Researcher: The target is a helix-turn-helix domain-containing protein from Lachnospiraceae: MPQTSHPISSDQEHAVLTVLSVADVAEYLCVGKNRVYELLNTGKLKGFRIGVAWKISQVALEAYILDASKL

The starting antibody Fv, with heavy (HC) and light (LC) chains each numbered sequentially, is: VH: EVQLVQSGAEVKKPGESLRISCKGSGYDDDDSYFEWVRQMPGKGLEWMGDILLLAGITNYSPSFQGHVTISADKSISTAYLQWSSLKASDTAMYYCARIEVYKNSGMHYWGQGTLVTVSS VL: DIVMTQTPLSLPVTPGEPASISCKSSQSLLHKIFNINLLTWYLQKPGQSPQLLIYWASNRDSGVPDRFSGSGSGTDFTLKISRVEAEDVGVYYCQNSGEGYFTFGQGTKLEIK

Here is the predicted structure of the unmutated complex.
């Protein structure tokens, strides 16, 4: 099975309701922010907005990783 | 300093096409939105839509969806607002504004406005 | 569609006196997860572009004088000017700053009488 991700960042250590920014997800997945915005825009990554800023729950990120890994 | 400079005033006839521009300069962060706001003569402000410069993703107010096209050229930090066929009711002042995503504090930067007059 | 309703639409004020502008939204602007009211206030002075005064209902933008304050939550919001000055003349707009789209109130024209 190919390994597709880097270790989860230290943000996972804070709380059950950890909420990530686009910059956090980009760092986590080792991709550019523009790629994360594309994932949010297509709905492949689930998020919600506060004003113009996207927020992504840890659960939503994990669901994306599982789906992209065919798990 | 961050500045938004809009293209000059336009006088057009109904049915003509038009593209107006908004160029950002200073500390331009590609992770930002260019907003378009209409103000009809003697009326209030109306949000038309925006574009995320970094990814080219557009959002439209339902009132303007299908009536205008918003686009950008990231290489020159410029957003555009375009009509394929102007109507007299498009006569208005058009503002661009900018929101930096990390601040997320509303439309902090505004252009000087572009007056568009459409008359026969 | 979130409708923003301002009152009054016209506000003549004596210099040095307080002023108060009401803004009501058709739906709650409170983001319950972060306890943020997604409401923004702008001033458009005569012949000028709008300028941001207050974001998230109560946070003054950089450089905005202390005499401006915002309050309220949910659907009811208020902008107050503790002592109106001549430079405060113009049209005040509230704005829903919600989930990726924006709507403005009709505007309140503040004038010195």
């Amino acid at each position: 099975m190919p390994q597709t991700s880097h270790p989860i960042s230290s943000d996972q250590e804070h709380a059950v309701l950890t909420v990530l920014s686009v910059a956090d997800v980009a760092e986590y997945l080792c991709v550019g922010k523009n790629r994360v915005y594309e994932l949010l825009n297509t709905g492949k990554l689930k998020g919600f907005r506060i004003g113009v800023a996207w927020k992504i729950s840890q659960v939503a990120l994990e669901a994306y990783i599982l789906d992209a890994s065919k798990l | 300093e961050v500045q938004l400079v809009q293209s000059g005033a336009e006088v057009k006839k109904p049915g003509e096409s038009l593209r107006i521009s908004c160029k950002g300069s200073g500390y331009d962060d590609d992770d930002s939105y260019f907003e378009w706001v209409r103000q009809m003569p003697g009326k209030g402000l109306e949000w038309m839509g925006d574009i995320l410069l970094l990814a080219g993703i557009t959002n439209y107010s339902p009132s303007f969806q299908g009536h205008v096209t918003i686009s950008a050229d990231k290489s020159i930090s410029t957003a555009y607002l375009q009509w394929s066929s102007l109507k007299a009711s498009d006569t208005a002042m058009y503002y661009c504004a900018r929101i930096e995503v990390y601040k997320n504090s509303g439309m902090h930067y505004w252009g000087q406005g572009t007056l568009v007059t459409v008359s026969s | 569609d979130i409708v923003m309703t301002q009152t009054p639409l016209s506000l003549p004020v004596t210099p040095g006196e307080p002023a108060s502008i009401s803004c009501k939204s058709s739906q709650s602007l409170l983001h319950k997860i972060f306890n943020i009211n997604l409401l923004t206030w702008y001033l458009q002075k005569p012949g000028q572009s709008p300028q941001l005064l207050i974001y998230w209902a109560s946070n003054r933008d950089s450089g905005v004088p202390d005499r401006f304050s915002g309050s309220g939550s949910g659907t009811d919001f208020t902008l107050k000017i503790s002592r109106v000055e001549a430079e405060d003349v113009g049209v005040y707009y509230c704005q829903n700053s919600g989930e990726g789209y924006f709507t403005f109130g009709q505007g309140t024209k503040l004038e010195i009488k």

Modeller: All structures and binding outcomes here are predictions, untested by experiment.

Researcher: With tryptophan in place of HC Asn104 and leucine in place of LC Phe102, does the mutant gain or lose affinity?

Modeller: It loses a great deal of predicted affinity. Originally, HC Asn104 hydrogen-bonds to the backbone of target Ile50 and Val52, and LC Phe102 rests against Val52. The mutant has no reliable pose, and either substitution could be responsible.

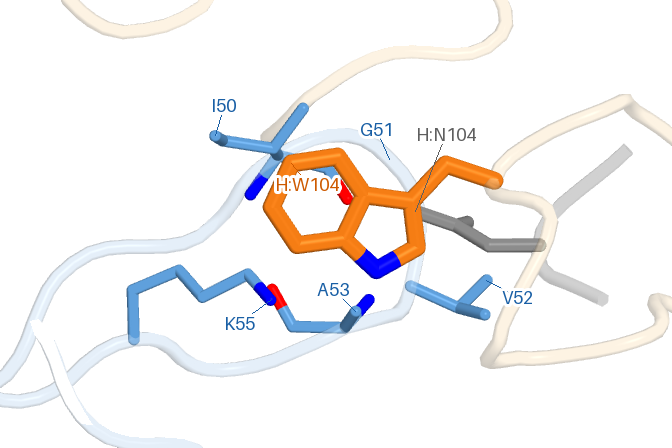
Tryptophan at HC 104, overlaid on the earlier pose near target Ile50, Val52 and Ala53, with the old side chain gray, the new orange and the target blue. Throughout, dashed lines are the polar contacts of just the one model drawn; the description keeps to bonds found in a majority of the models.

Researcher: Do glycine in place of HC Val101 and tryptophan in place of LC Phe102 make the association less stable?

Modeller: Yes, much less stable in the model, with no trustworthy pose. Glycine removes the side chain touching target Ala53, while tryptophan may crowd target Val52, but their effects cannot be separated.

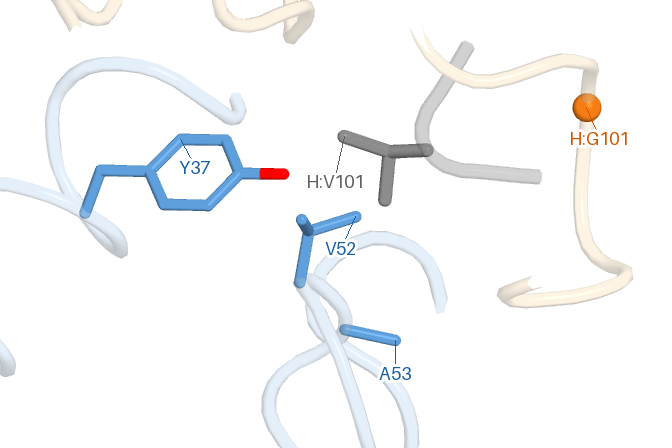
Glycine at HC 101, overlaid on the earlier pose near target Tyr37, Val52 and Ala53.

Researcher: My claim is that leucine in place of HC Ile57 makes a better binder. Do you agree?

Modeller: I disagree; it is predicted to be about equal. Both isomers lie against Tyr37 and Asn41 on the target helix, so the branching seems to matter little. The starting design remains the incumbent.

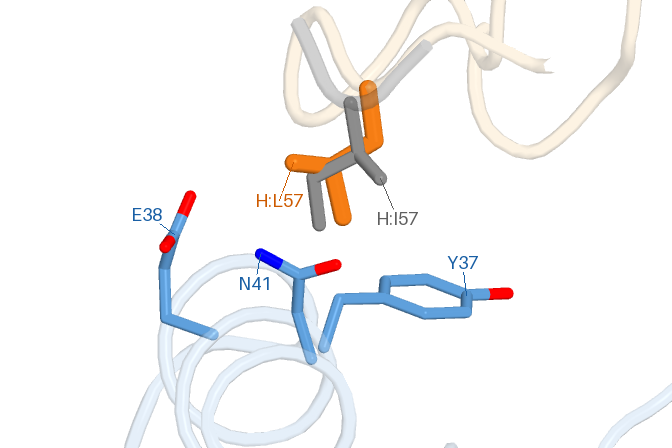
Leucine at HC 57 with target Tyr37, Glu38 and Asn41.

Researcher: What is your verdict on arginine in place of LC His31?

Modeller: Very unfavourable; predicted binding drops sharply. The histidine, in the first LC binding loop, sits against Phe48 and Ile50 of a target strand. A long, charged side chain may suit that hydrophobic patch poorly, though the mutant's pose is too uncertain to tell.

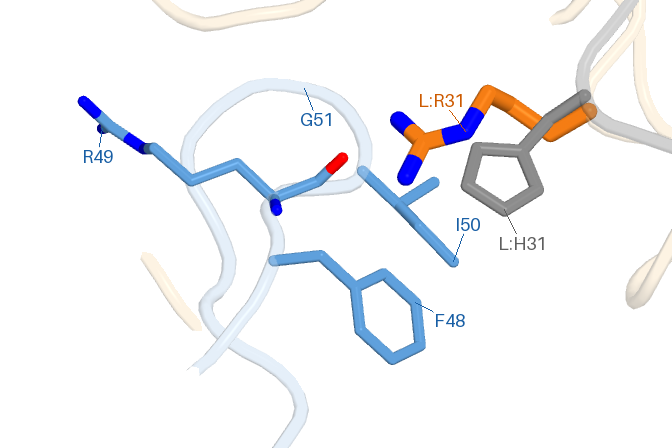
Arginine at LC 31, overlaid on the earlier pose near target Phe48, Arg49 and Ile50.

Researcher: Should I expect glycine in place of HC Tyr33 to boost binding?

Modeller: No, expect a steep decline. The tyrosine hydrogen-bonds to target Arg49 and leans on target Val52. Glycine has no side chain for either job, and no dependable pose emerges.

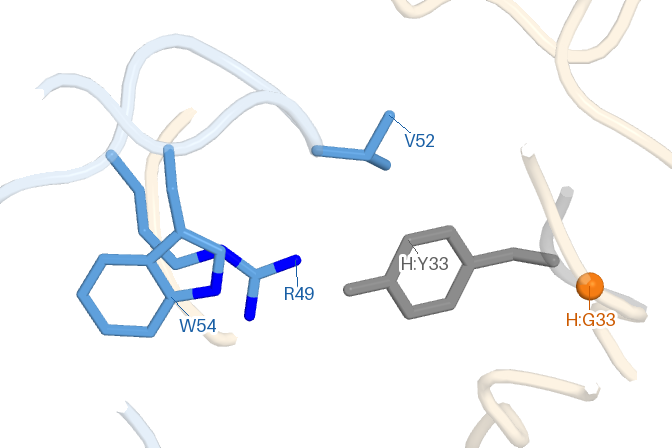
Glycine at HC 33, overlaid on the earlier pose near target Arg49, Val52 and Trp54.

Researcher: How would you characterise asparagine in place of HC Leu54?

Modeller: As unfavourable: modelled binding suffers badly. The leucine, in the second HC binding loop, nestles against Lys33, Asn34 and Tyr37 on the target helix. Asparagine is similar in size but polar, so lost hydrophobic contact is a plausible cause. The mutant cannot be placed with confidence.

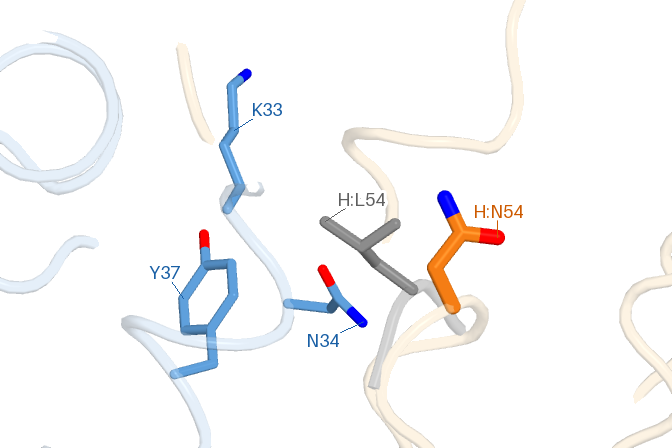
Asparagine at HC 54, overlaid on the earlier pose near target Lys33, Asn34 and Tyr37.

Researcher: Does isoleucine in place of LC Phe34 gain or lose affinity against the incumbent?

Modeller: Neither, by the prediction. The ring reaches target Val19, Phe48, Ile50 and Lys55, whereas isoleucine keeps only Ile50. The contacts do not explain why this costs so little. Phenylalanine stays.

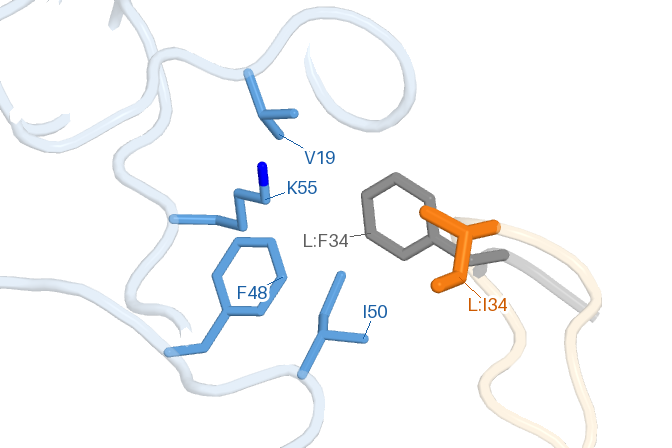
Isoleucine at LC 34 with target Val19, Phe48, Ile50 and Lys55.

Researcher: Do lysine in place of HC Tyr33 and tyrosine in place of LC Ile33 destabilise the association?

Modeller: Yes, the computed association is far less stable, and its geometry is unresolved. Lysine trades the hydrogen bond partner of target Arg49 for a like charge, while tyrosine adds bulk where isoleucine meets target Phe48. Either could do harm.

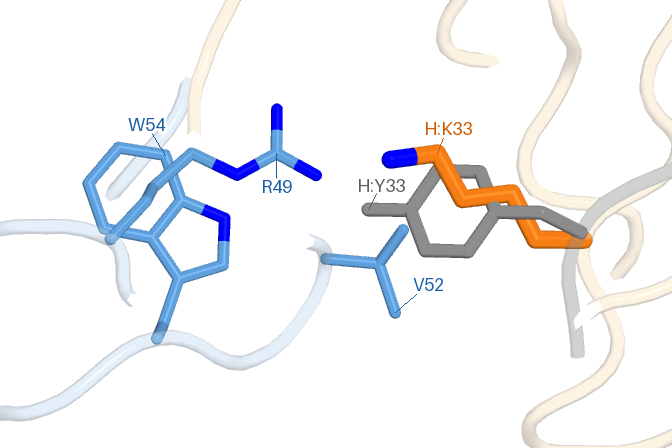
Lysine at HC 33, overlaid on the earlier pose near target Arg49, Val52 and Trp54.

Researcher: Suppose I claim that methionine in place of LC Leu38 beats the incumbent. Do you agree?

Modeller: I agree, it is predicted to bind better. Methionine keeps leucine's contact with target Ile50. Nearby, LC His31 gains a hydrogen bond to the backbone of target Arg49, and LC Ile36 now meets Ile50. The more flexible side chain may let the loop settle against the strand. This mutant becomes the incumbent.

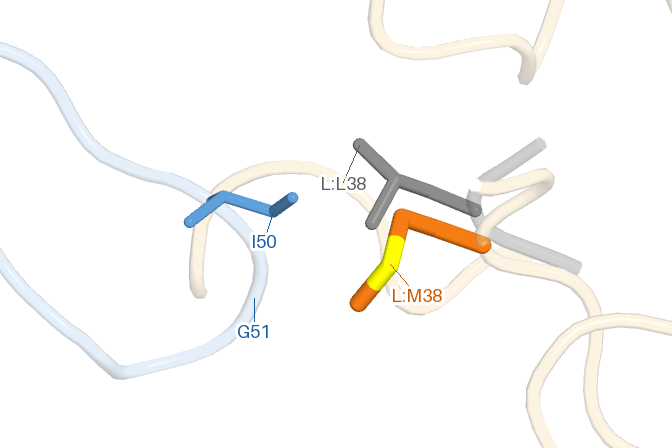
Methionine at LC 38 with target Ile50 and Gly51.

Researcher: What verdict would you give arginine in place of HC Asp31 together with serine in place of HC Tyr33?

Modeller: Strongly unfavourable; computed binding falls, and no credible pose remains. The aspartate forms a salt bridge with target Lys33 and both touches and hydrogen-bonds to target Tyr37. Arginine reverses its charge, while serine gives up the ring that spans target Arg49 and Val52. The blame cannot be divided.

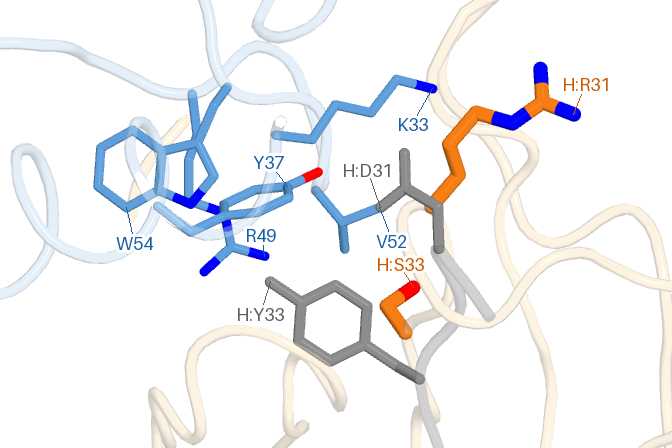
Arginine at HC 31 and serine at HC 33 with target Lys33, Tyr37, Arg49, Val52 and Trp54.

Researcher: Is tyrosine in place of HC Asp31 likely to boost binding?

Modeller: No, a large decline is expected, and the pose is again uncertain. Tyrosine can hydrogen-bond but cannot replace the salt bridge to target Lys33. Like arginine, it is bulkier and lacks the negative charge, which suggests this position needs a small acid.

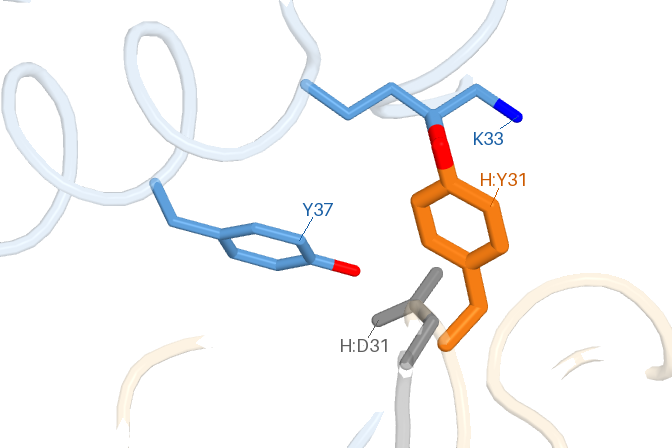
Tyrosine at HC 31 with target Lys33 and Tyr37.

Researcher: Characterise the effect of glutamine in place of HC Asn59 plus tyrosine in place of HC Asn104.

Modeller: Unfavourable: predicted binding suffers. Either amide at HC 59 only grazes target Arg49. The tyrosine touches target Ile50, Ala53 and Lys55 and hydrogen-bonds to Lys55, but asparagine's bonds to the target backbone vanish, as does the contact between LC Ile36 and Ile50. That may be a poor trade, though neither substitution is isolated.

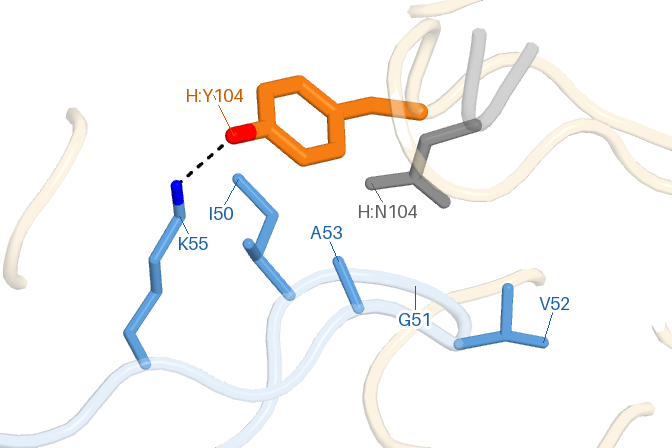
Tyrosine at HC 104 with target Ile50, Gly51, Val52, Ala53 and Lys55.

Researcher: With arginine in place of HC Asn104, is affinity gained or lost?

Modeller: Lost, by a wide predicted margin. Arginine makes no lasting target contact, forfeiting the backbone bonds to target Ile50 and Val52. LC Ile36 also leaves Ile50, although HC Asp31 lies more snugly against target Lys33. Every replacement so far at HC 104 is larger, so asparagine's short amide probably fits this backbone particularly well.

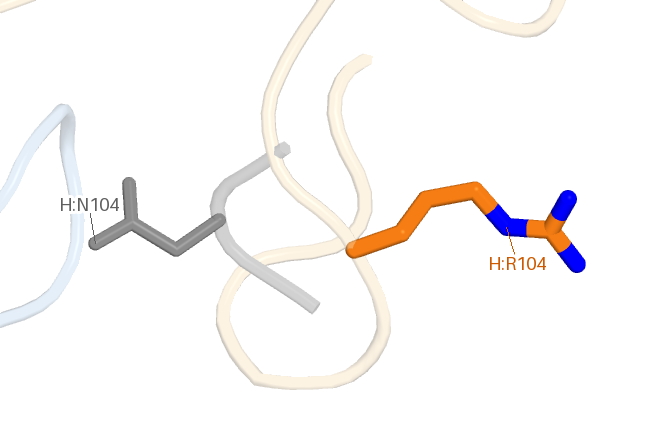
Arginine at HC 104, with the old binder overlaid on the new pose and no target residue near enough to draw.

Researcher: Does leucine in place of LC Gly98 make the association less stable?

Modeller: No, the modelled association becomes more stable. This position in the third LC binding loop keeps its backbone hydrogen bond with target Gly51, and elsewhere HC Ala55 gains contact with target Tyr37. Leucine adds no contact itself, so it may help by restricting the loop's flexibility. It joins LC Met38 in the incumbent.

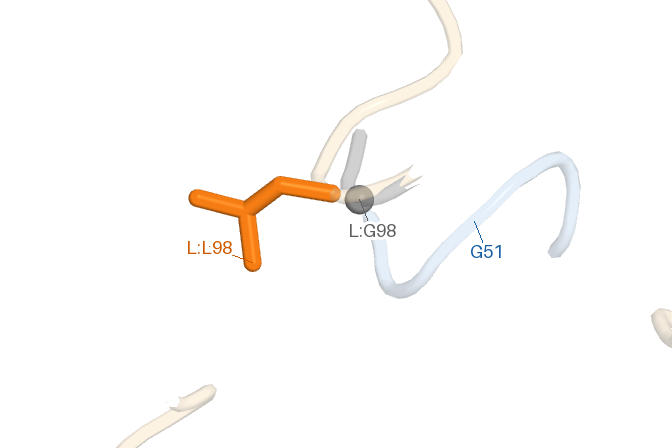
Leucine at LC 98 with target Gly51.

Researcher: I claim that methionine in place of HC Leu53 with glutamate in place of HC Tyr102 gives a better binder. Agree or disagree?

Modeller: Agree, the prediction is better. Neither original residue touches the target consistently, nor does the methionine. Glutamate merely brushes target Met1, and HC Ala55 loses its contact with target Tyr37. The contacts do not account for the gain or single out either substitution. Both are carried forward.

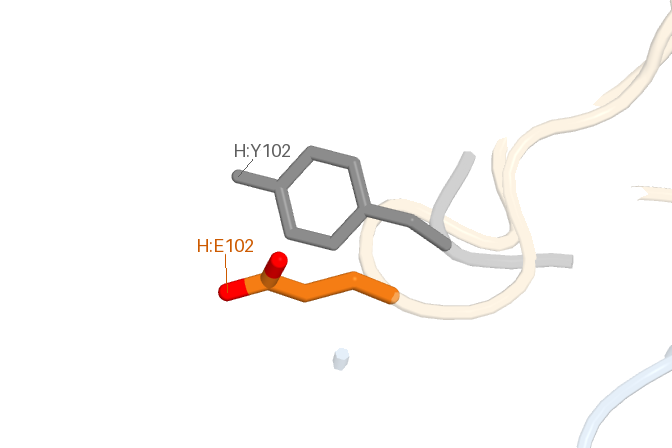
Glutamate at HC 102, with no target residue near enough to draw.

Researcher: What is the verdict on leucine in place of HC Val101?

Modeller: Unfavourable; predicted binding goes far down. Valine touches target Ala53, and leucine reaches both Ala53 and Val52, so extra contact is no guarantee of improvement. With the earlier glycine mutant, this hints that valine's size and shape suit the site, although that mutant also carries another substitution.

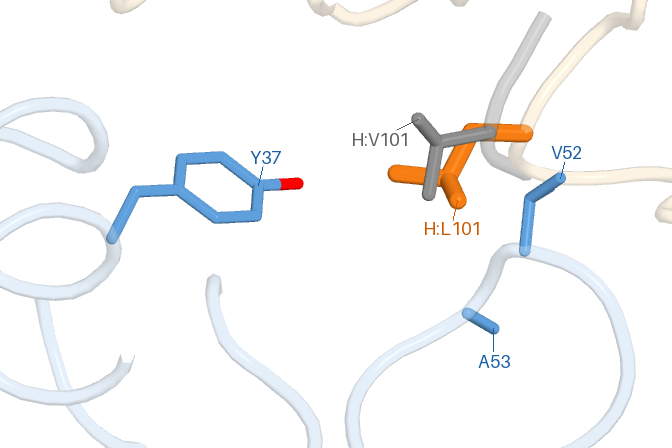
Leucine at HC 101 with target Tyr37, Val52 and Ala53.

Researcher: Should I expect a boost from valine in place of LC Glu99?

Modeller: No, expect essentially no change. Glutamate only skims target Arg49 and Gly51, while valine rests against Arg49. A modest nonpolar contact may offset the lost negative charge near the arginine. The incumbent keeps glutamate.

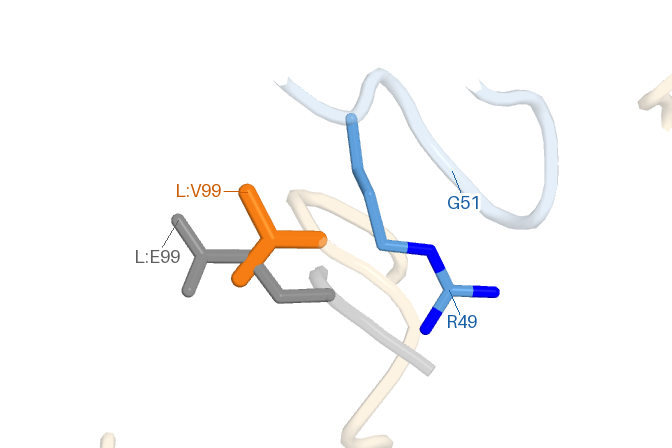
Valine at LC 99 with target Arg49 and Gly51.

Researcher: Which design is best overall?

Modeller: The one carrying HC Met53, HC Glu102, LC Met38 and LC Leu98. It has a confidently modelled interface and is predicted to bind far better than the start: VH: EVQLVQSGAEVKKPGESLRISCKGSGYDDDDSYFEWVRQMPGKGLEWMGDILMLAGITNYSPSFQGHVTISADKSISTAYLQWSSLKASDTAMYYCARIEVEKNSGMHYWGQGTLVTVSS VL: DIVMTQTPLSLPVTPGEPASISCKSSQSLLHKIFNINMLTWYLQKPGQSPQLLIYWASNRDSGVPDRFSGSGSGTDFTLKISRVEAEDVGVYYCQNSLEGYFTFGQGTKLEIK

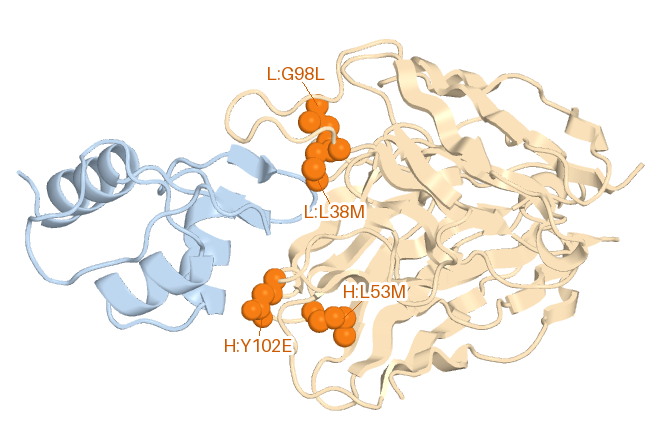
The final complex, with the target pale blue, the binder pale orange and the substituted side chains as orange spheres.

Researcher: What does this target want from a binder?

Modeller: At the target helix, the predictions favour a small acid at HC 31 for Lys33 and Tyr37, with aliphatic side chains alongside: leucine at HC 54, and isoleucine or leucine at HC 57.

Around the target's Arg49 to Ala53 stretch, they favour tyrosine at HC 33, compact valine at HC 101 and asparagine at HC 104 for bonding to the backbone. LC 98 and LC 100 hold target Gly51 through their own backbones, with leucine preferred to glycine at LC 98. LC Phe102 covers target Val52, though its importance is not isolated. The patch at target Phe48 and Ile50 suits histidine at LC 31, methionine at LC 38 and a hydrophobic residue at LC 34.

The predictions argue against losing the acid at HC 31 or the ring at HC 33, making HC 54 polar, putting arginine at LC 31, or enlarging HC 101 or HC 104. They favour preserving those anchors and adjusting the residues around them.